The target is a DUF3243 domain-containing protein from Bacillota.

Target sequence: MLQFGQITTQIANWDNWKKFLGQAVEYANELGVPKERISALAQQAGDILASSVPTANPEQQTLKELWQVANEQEKQTLATLMTKLVSGR

Starting minibinder: HFVQFARSMAEVLIEVARKNPGKKRIQEKLAKATDYLLKGFAAFAHAMSEGDQDEIVEVFADVIKEIANPNARKAAQKSLDEFKEYLRRFRAQ

Computed backbone of the complex, before any changes:
């Protein structure tokens, strides 16, 4: 299990942040959290990712730019798709 | 963004804790979720003010108070103590 210092270094990029969110979604599902609430939380996480996490490659930069131009409904759709992608649902 | 997200997560965890006080597996998962979320917020210490960092500590202290199972509560408190120590060392740099 990673310690706080090791996790901080590894979470600071988009790949590790995606893994972090995937595990958080898994915990939420196991706790019985409704999917609508999971999607709303995923949207808040997406806003943090777009504003605070440096991108490491062109693919991540494209996703960030899509998020930045998206309206509320488009962000909800992107968040729902990301939740499905990280949860396998 | 960080404090609002932490509050939203905490509301969910508190609701789950209050609805499931006798469910040991759920209580253990609450402690694991607390640990994992705090590690996520630690990765963004550089993007938060000290006031925001302190607010996140208080938000998760409130979650821990609602965990009914003593072993799960102790595990979550250990995670919060480690987060507080991480922030203290981060601020000293």

All structures and binding effects here are model predictions, so experiments might show something different.

In the variant carrying M9V and K29T, predicted recognition of the target is greatly improved over the start. On helix 1, V9 only grazes target L41, which methionine rested against. On helix 2, T29 gives up lysine's salt bridge to target E30, keeps L31 and picks up Y27. Shorter side chains may let the helices settle better, though the credit cannot be divided. This becomes the parent, the design on which further swaps are made.

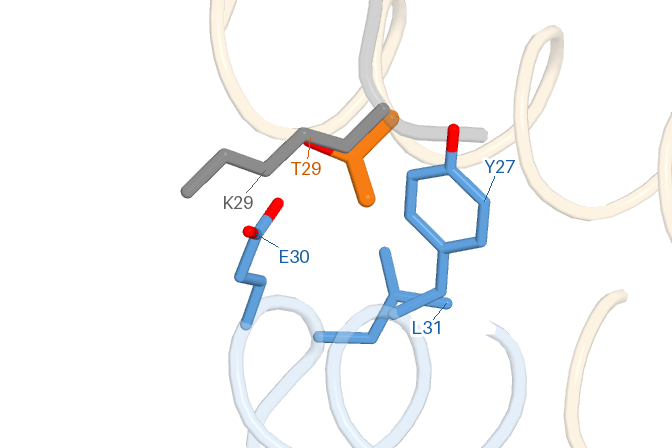
K29T beside target Y27, E30 and L31, with the old side chain gray, the new one orange and target residues blue. These views use one predicted model apiece and draw its polar contacts as dashes; the description keeps to bonds found in a majority of the models.

The predicted effect of T29I with K39Y on affinity is detrimental. I29 adds a contact with target E30. Farther along helix 2, Y39 reaches target F20 but loses L2 and Q3, including lysine's hydrogen bond to the L2 backbone. That looser hold on the target's N-terminus may be the cost, but either swap could be responsible. The parent stays.

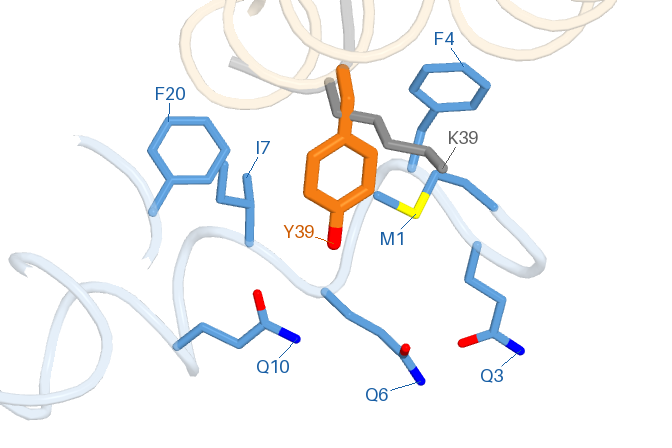
K39Y with target Q3, F4, I7 and F20.

When F5R and L13A are introduced into the parent, modelled binding declines sharply. On helix 1, F5 lies across target L41, Q44, A45 and I48. Arginine forms a salt bridge with target D47 but lets go of L41 and A45, while A13 loses a glancing contact with target L31. The ion pair probably cannot repay the lost nonpolar packing, and both swaps are dropped.

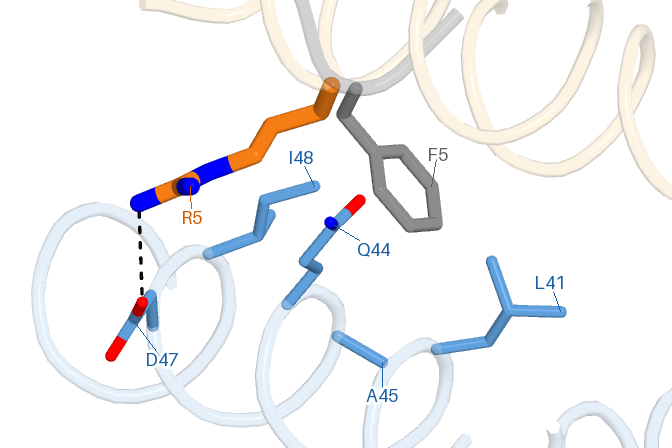
F5R with target L41, Q44, A45, D47 and I48.

As a result of Y36G, predicted affinity roughly holds. This helix 2 tyrosine covers target F20, Q23, A24 and Y27, whereas glycine just brushes F20. Binder T29 gains a hydrogen bond to target E30, but the contacts do not really explain why so large a ring is dispensable. The parent keeps Y36.

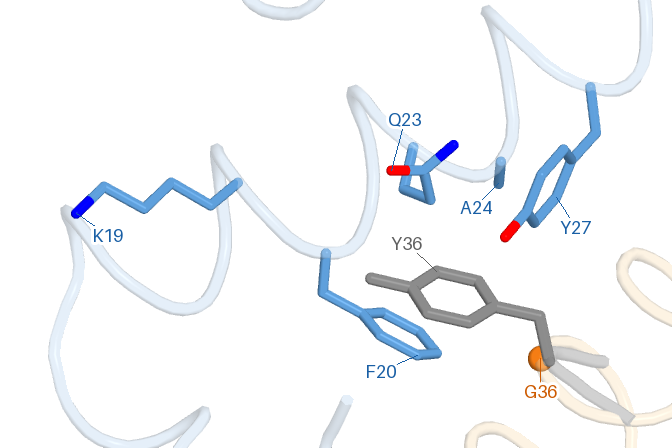
Y36G facing target F20, Q23, A24 and Y27.

The swap R25K is made on helix 2, and the computed outcome for binding is essentially no change. Neither side chain engages the target steadily, and the positive charge is conserved. The hydrogen bond from binder T29 to target E30 appears again without evident benefit, and R25 stays.

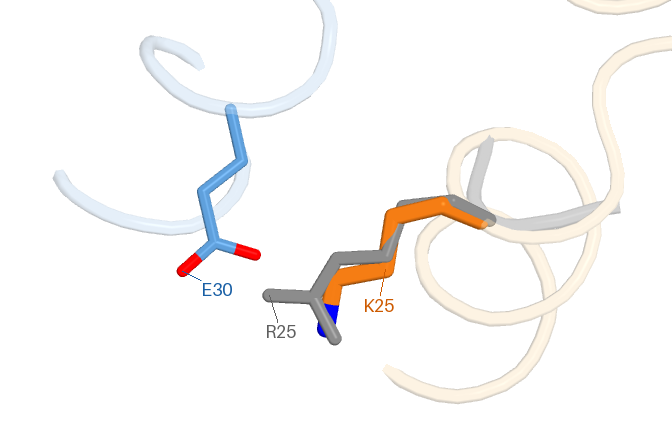
R25K near target E30.

In the Q4F variant, predicted recognition is poorer than in the parent. Binder Q4, on helix 1, makes a backbone-mediated hydrogen bond with target Q44, while phenylalanine simply leans on that residue. A nonpolar ring is presumably a poorer partner for this polar spot, and the swap is discarded.

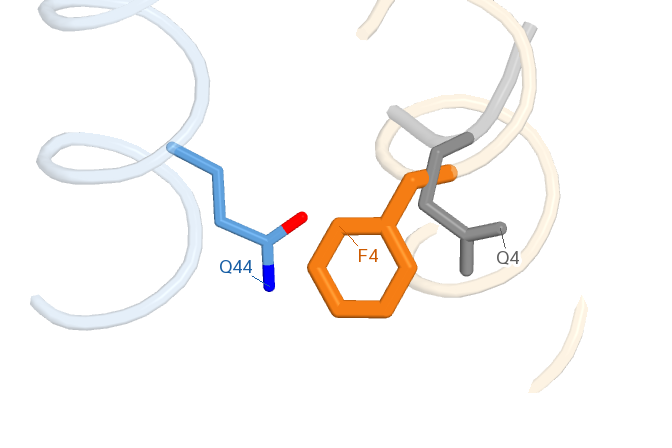
Q4F beside target Q44.

Little effect on affinity is expected from F83L. On helix 4, leucine meets target F4 as phenylalanine did, suggesting that this contact needs hydrophobic bulk more than aromaticity. Binder T29 slips off target Y27 at no apparent cost. The parent is unchanged.

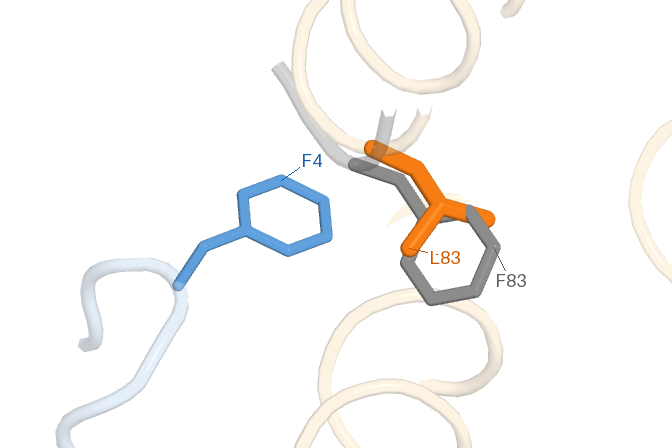
F83L next to target F4.

When Y36E goes into the parent, predicted binding declines steeply. Glutamate retains target Y27 but loses F20, Q23 and A24. Elsewhere, binder Q4 loses its hydrogen bond to target Q44, and binder A43 separates from target I7 and T8. Since glycine is tolerated here, the likely problem is placing a charge against a largely nonpolar patch, more than losing the ring. Y36 stays.

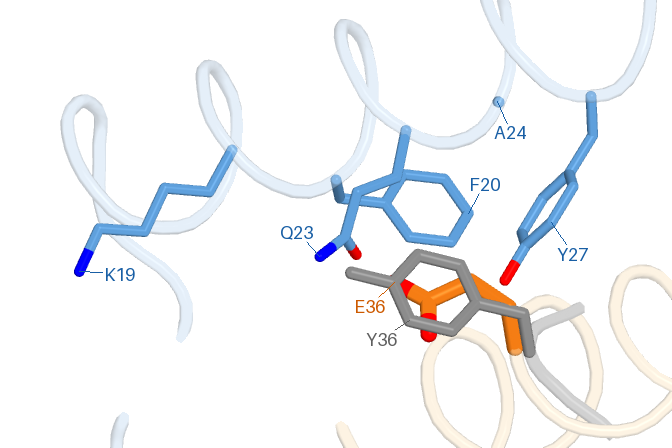
Y36E with target K19, F20, Q23, A24 and Y27.

As a result of A33R and F44Y, both on helix 2, computed affinity decreases greatly. In the parent, A33 sits against target Y27, and F44 against target W17, L49 and V53. The variant cannot be placed reliably on the target, so there are no new contacts to read. Arginine may not fit where alanine did, but this pair alone cannot establish that. The variant is set aside.

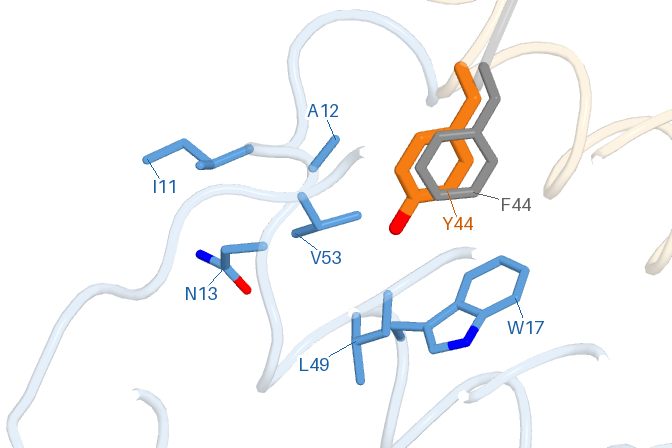
F44Y with target I11, W17, L49 and V53.

Helix 4 receives F83Y and Y86L, and the predicted outcome is a large decline in binding. Both original rings contact target F4, with Y86 also reaching G5. Y83 has no stable partner, and L86 only skims target L2 and F4. Binder A45 and F90 now meet target F4 while binder L38 leaves it, suggesting an unfavorable rearrangement of the pocket around that ring. Neither swap is kept.

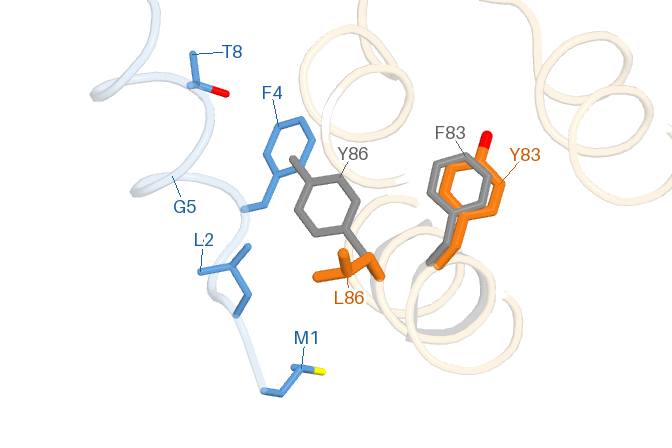
Y86L and F83Y with target L2, F4, G5 and T8.

In the Y86V variant, modelled recognition is far poorer than in the parent. Valine still touches target F4 but not G5, and the backbone hydrogen bond between binder A43 and target T8 disappears. This single swap shows that position 86 matters in its own right, probably because a short, branched side chain cannot fill the ring's space. The parent stands.

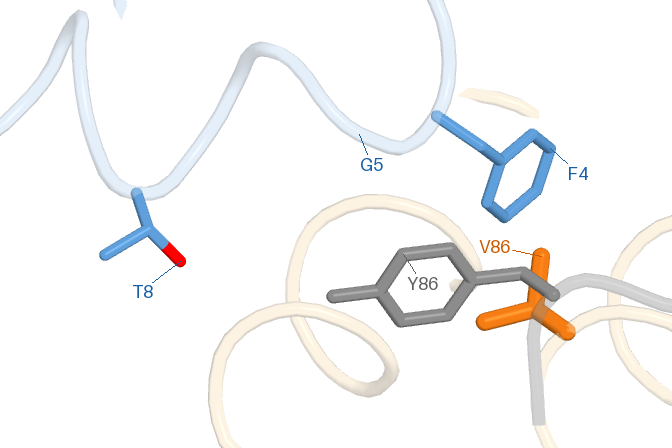
Y86V beside target F4, G5 and T8.

The expected effect of E11I with G40I on affinity is about neutral. Position 11, on helix 1, stays at the fringe of target R37. On helix 2, position 40 goes from lightly touching target I7 and F20 to lightly touching I7 and A24. Neither isoleucine finds substantial packing, which may explain the result, and neither is carried forward.

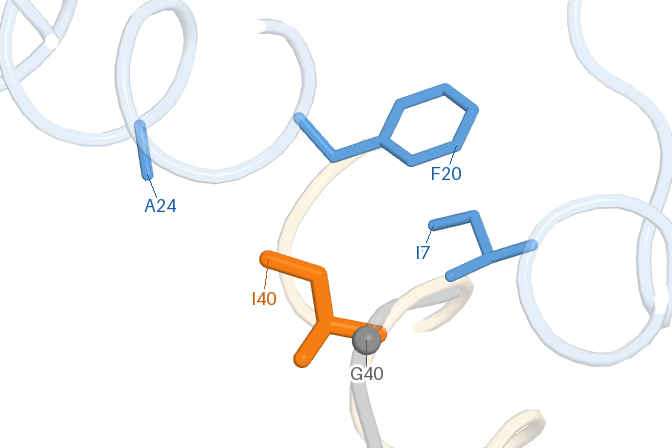
G40I near target I7, F20 and A24.

When T29M and E82Y are introduced, predicted binding falls sharply. M29 keeps target L31 but exchanges Y27 for E30. On helix 4, Y82 contacts target F4 as glutamate did, while binder A43 loses its hydrogen bond to target T8. Methionine resembles the starting lysine in length and contacts, hinting that position 29 prefers something compact, though E82Y may share the blame. Both are dropped.

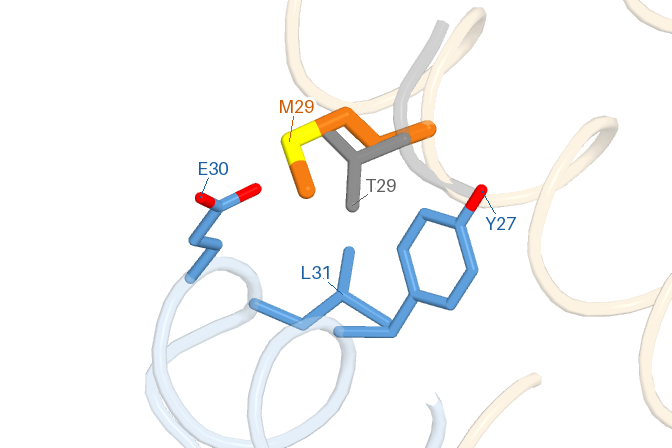
T29M beside target Y27, E30 and L31.

As a result of E15D and E82V, modelled affinity decreases. On helix 1, E15 forms a salt bridge with target R37 that aspartate, one methylene shorter, apparently cannot reach. V82 still meets target F4, but binder A43 loses its hydrogen bond to target T8, and binder Y86 loses target G5. Either site could account for the decline, and both glutamates stay.

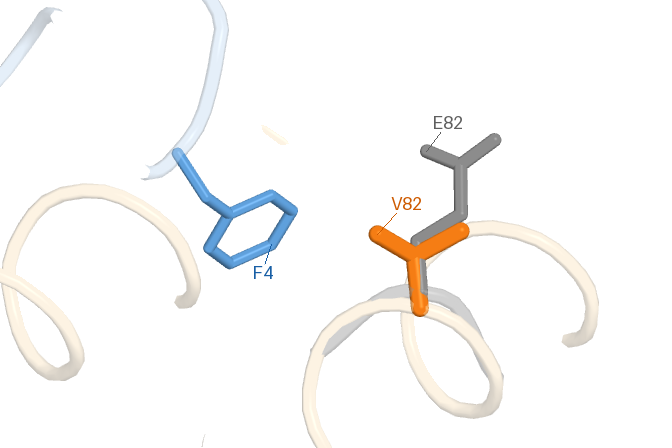
E82V next to target F4.

The binder receives F44Y and Y86F, and the predicted outcome for binding is an improvement. Y44 retains target L49 and V53, adds I11 and hydrogen-bonds to W17. F86 keeps target F4 and G5, so the hydroxyl there seems unnecessary. The new hydrogen bond is a plausible, though unisolated, source of the gain, and tolerance of Y44 here points to A33R as the earlier problem. This variant becomes the parent.

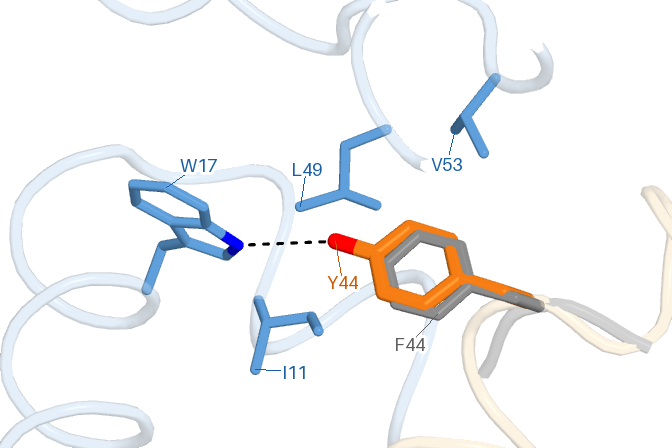
F44Y among target I11, W17, L49 and V53.

In the K39L variant, predicted recognition is improved over the new parent. Leucine gives up the hydrogen bond to the backbone of target L2, yet keeps L2, F4, I7 and F20 and adds Q3. These mostly nonpolar surroundings seem to suit an uncharged aliphatic side chain. Losing that hydrogen bond is therefore unlikely, on its own, to explain the earlier result with T29I and K39Y. The leucine is kept.

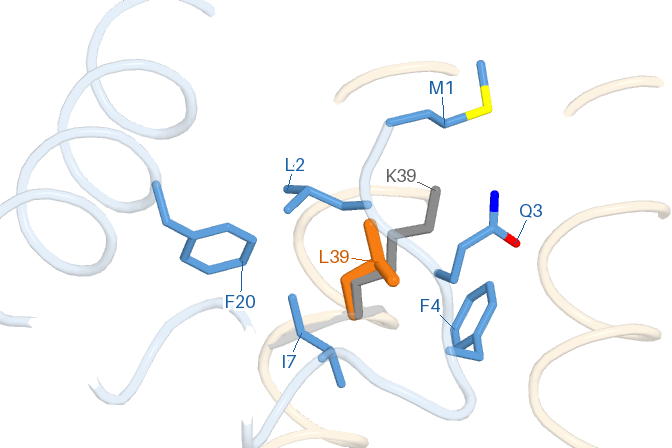
K39L among target L2, Q3, F4, I7 and F20.

The best design carries M9V, K29T, K39L, F44Y and Y86F, and is predicted to bind far better than the start.

Final sequence: HFVQFARSVAEVLIEVARKNPGKKRIQETLAKATDYLLLGFAAYAHAMSEGDQDEIVEVFADVIKEIANPNARKAAQKSLDEFKEFLRRFRAQ

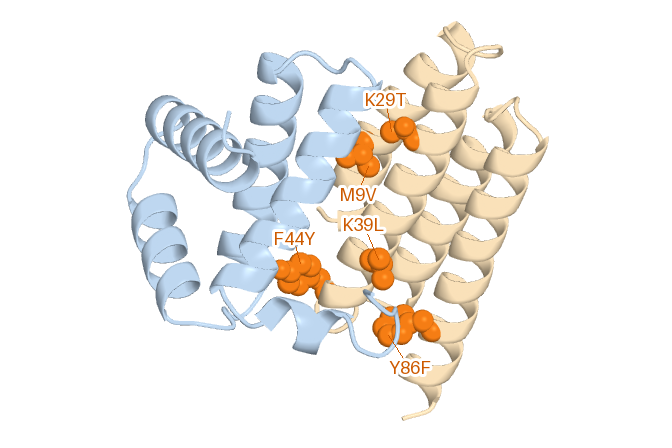
The whole final complex, with the target pale blue, the binder pale orange and side chains that differ from the start as orange spheres.

For this target, the predictions favor a broad hydrophobic face with a few well-placed polar groups. Target F4 is enclosed by binder positions 38, 39, 42, 82, 83 and 86. Here the clearest preferences are leucine over lysine at 39 and an aromatic ring at 86, while 83 accepts phenylalanine or leucine. Paired swaps, which are less conclusive, favor binder F5 against target L41 and I48, compact V9 and T29, and a small residue at 33 against target Y27. They also favor binder Y44, with its hydrogen bond to target W17, and glutamate over aspartate at 15, although its salt bridge to target R37 is not seen in the final model.

The main things to avoid are a negative charge at binder position 36 and a short side chain at 86, and probably also arginine at 5 or 33 and phenylalanine at 4. Many contacts do not make a residue essential: Y36 can shrink to glycine with little predicted effect, yet the same surface does not tolerate glutamate.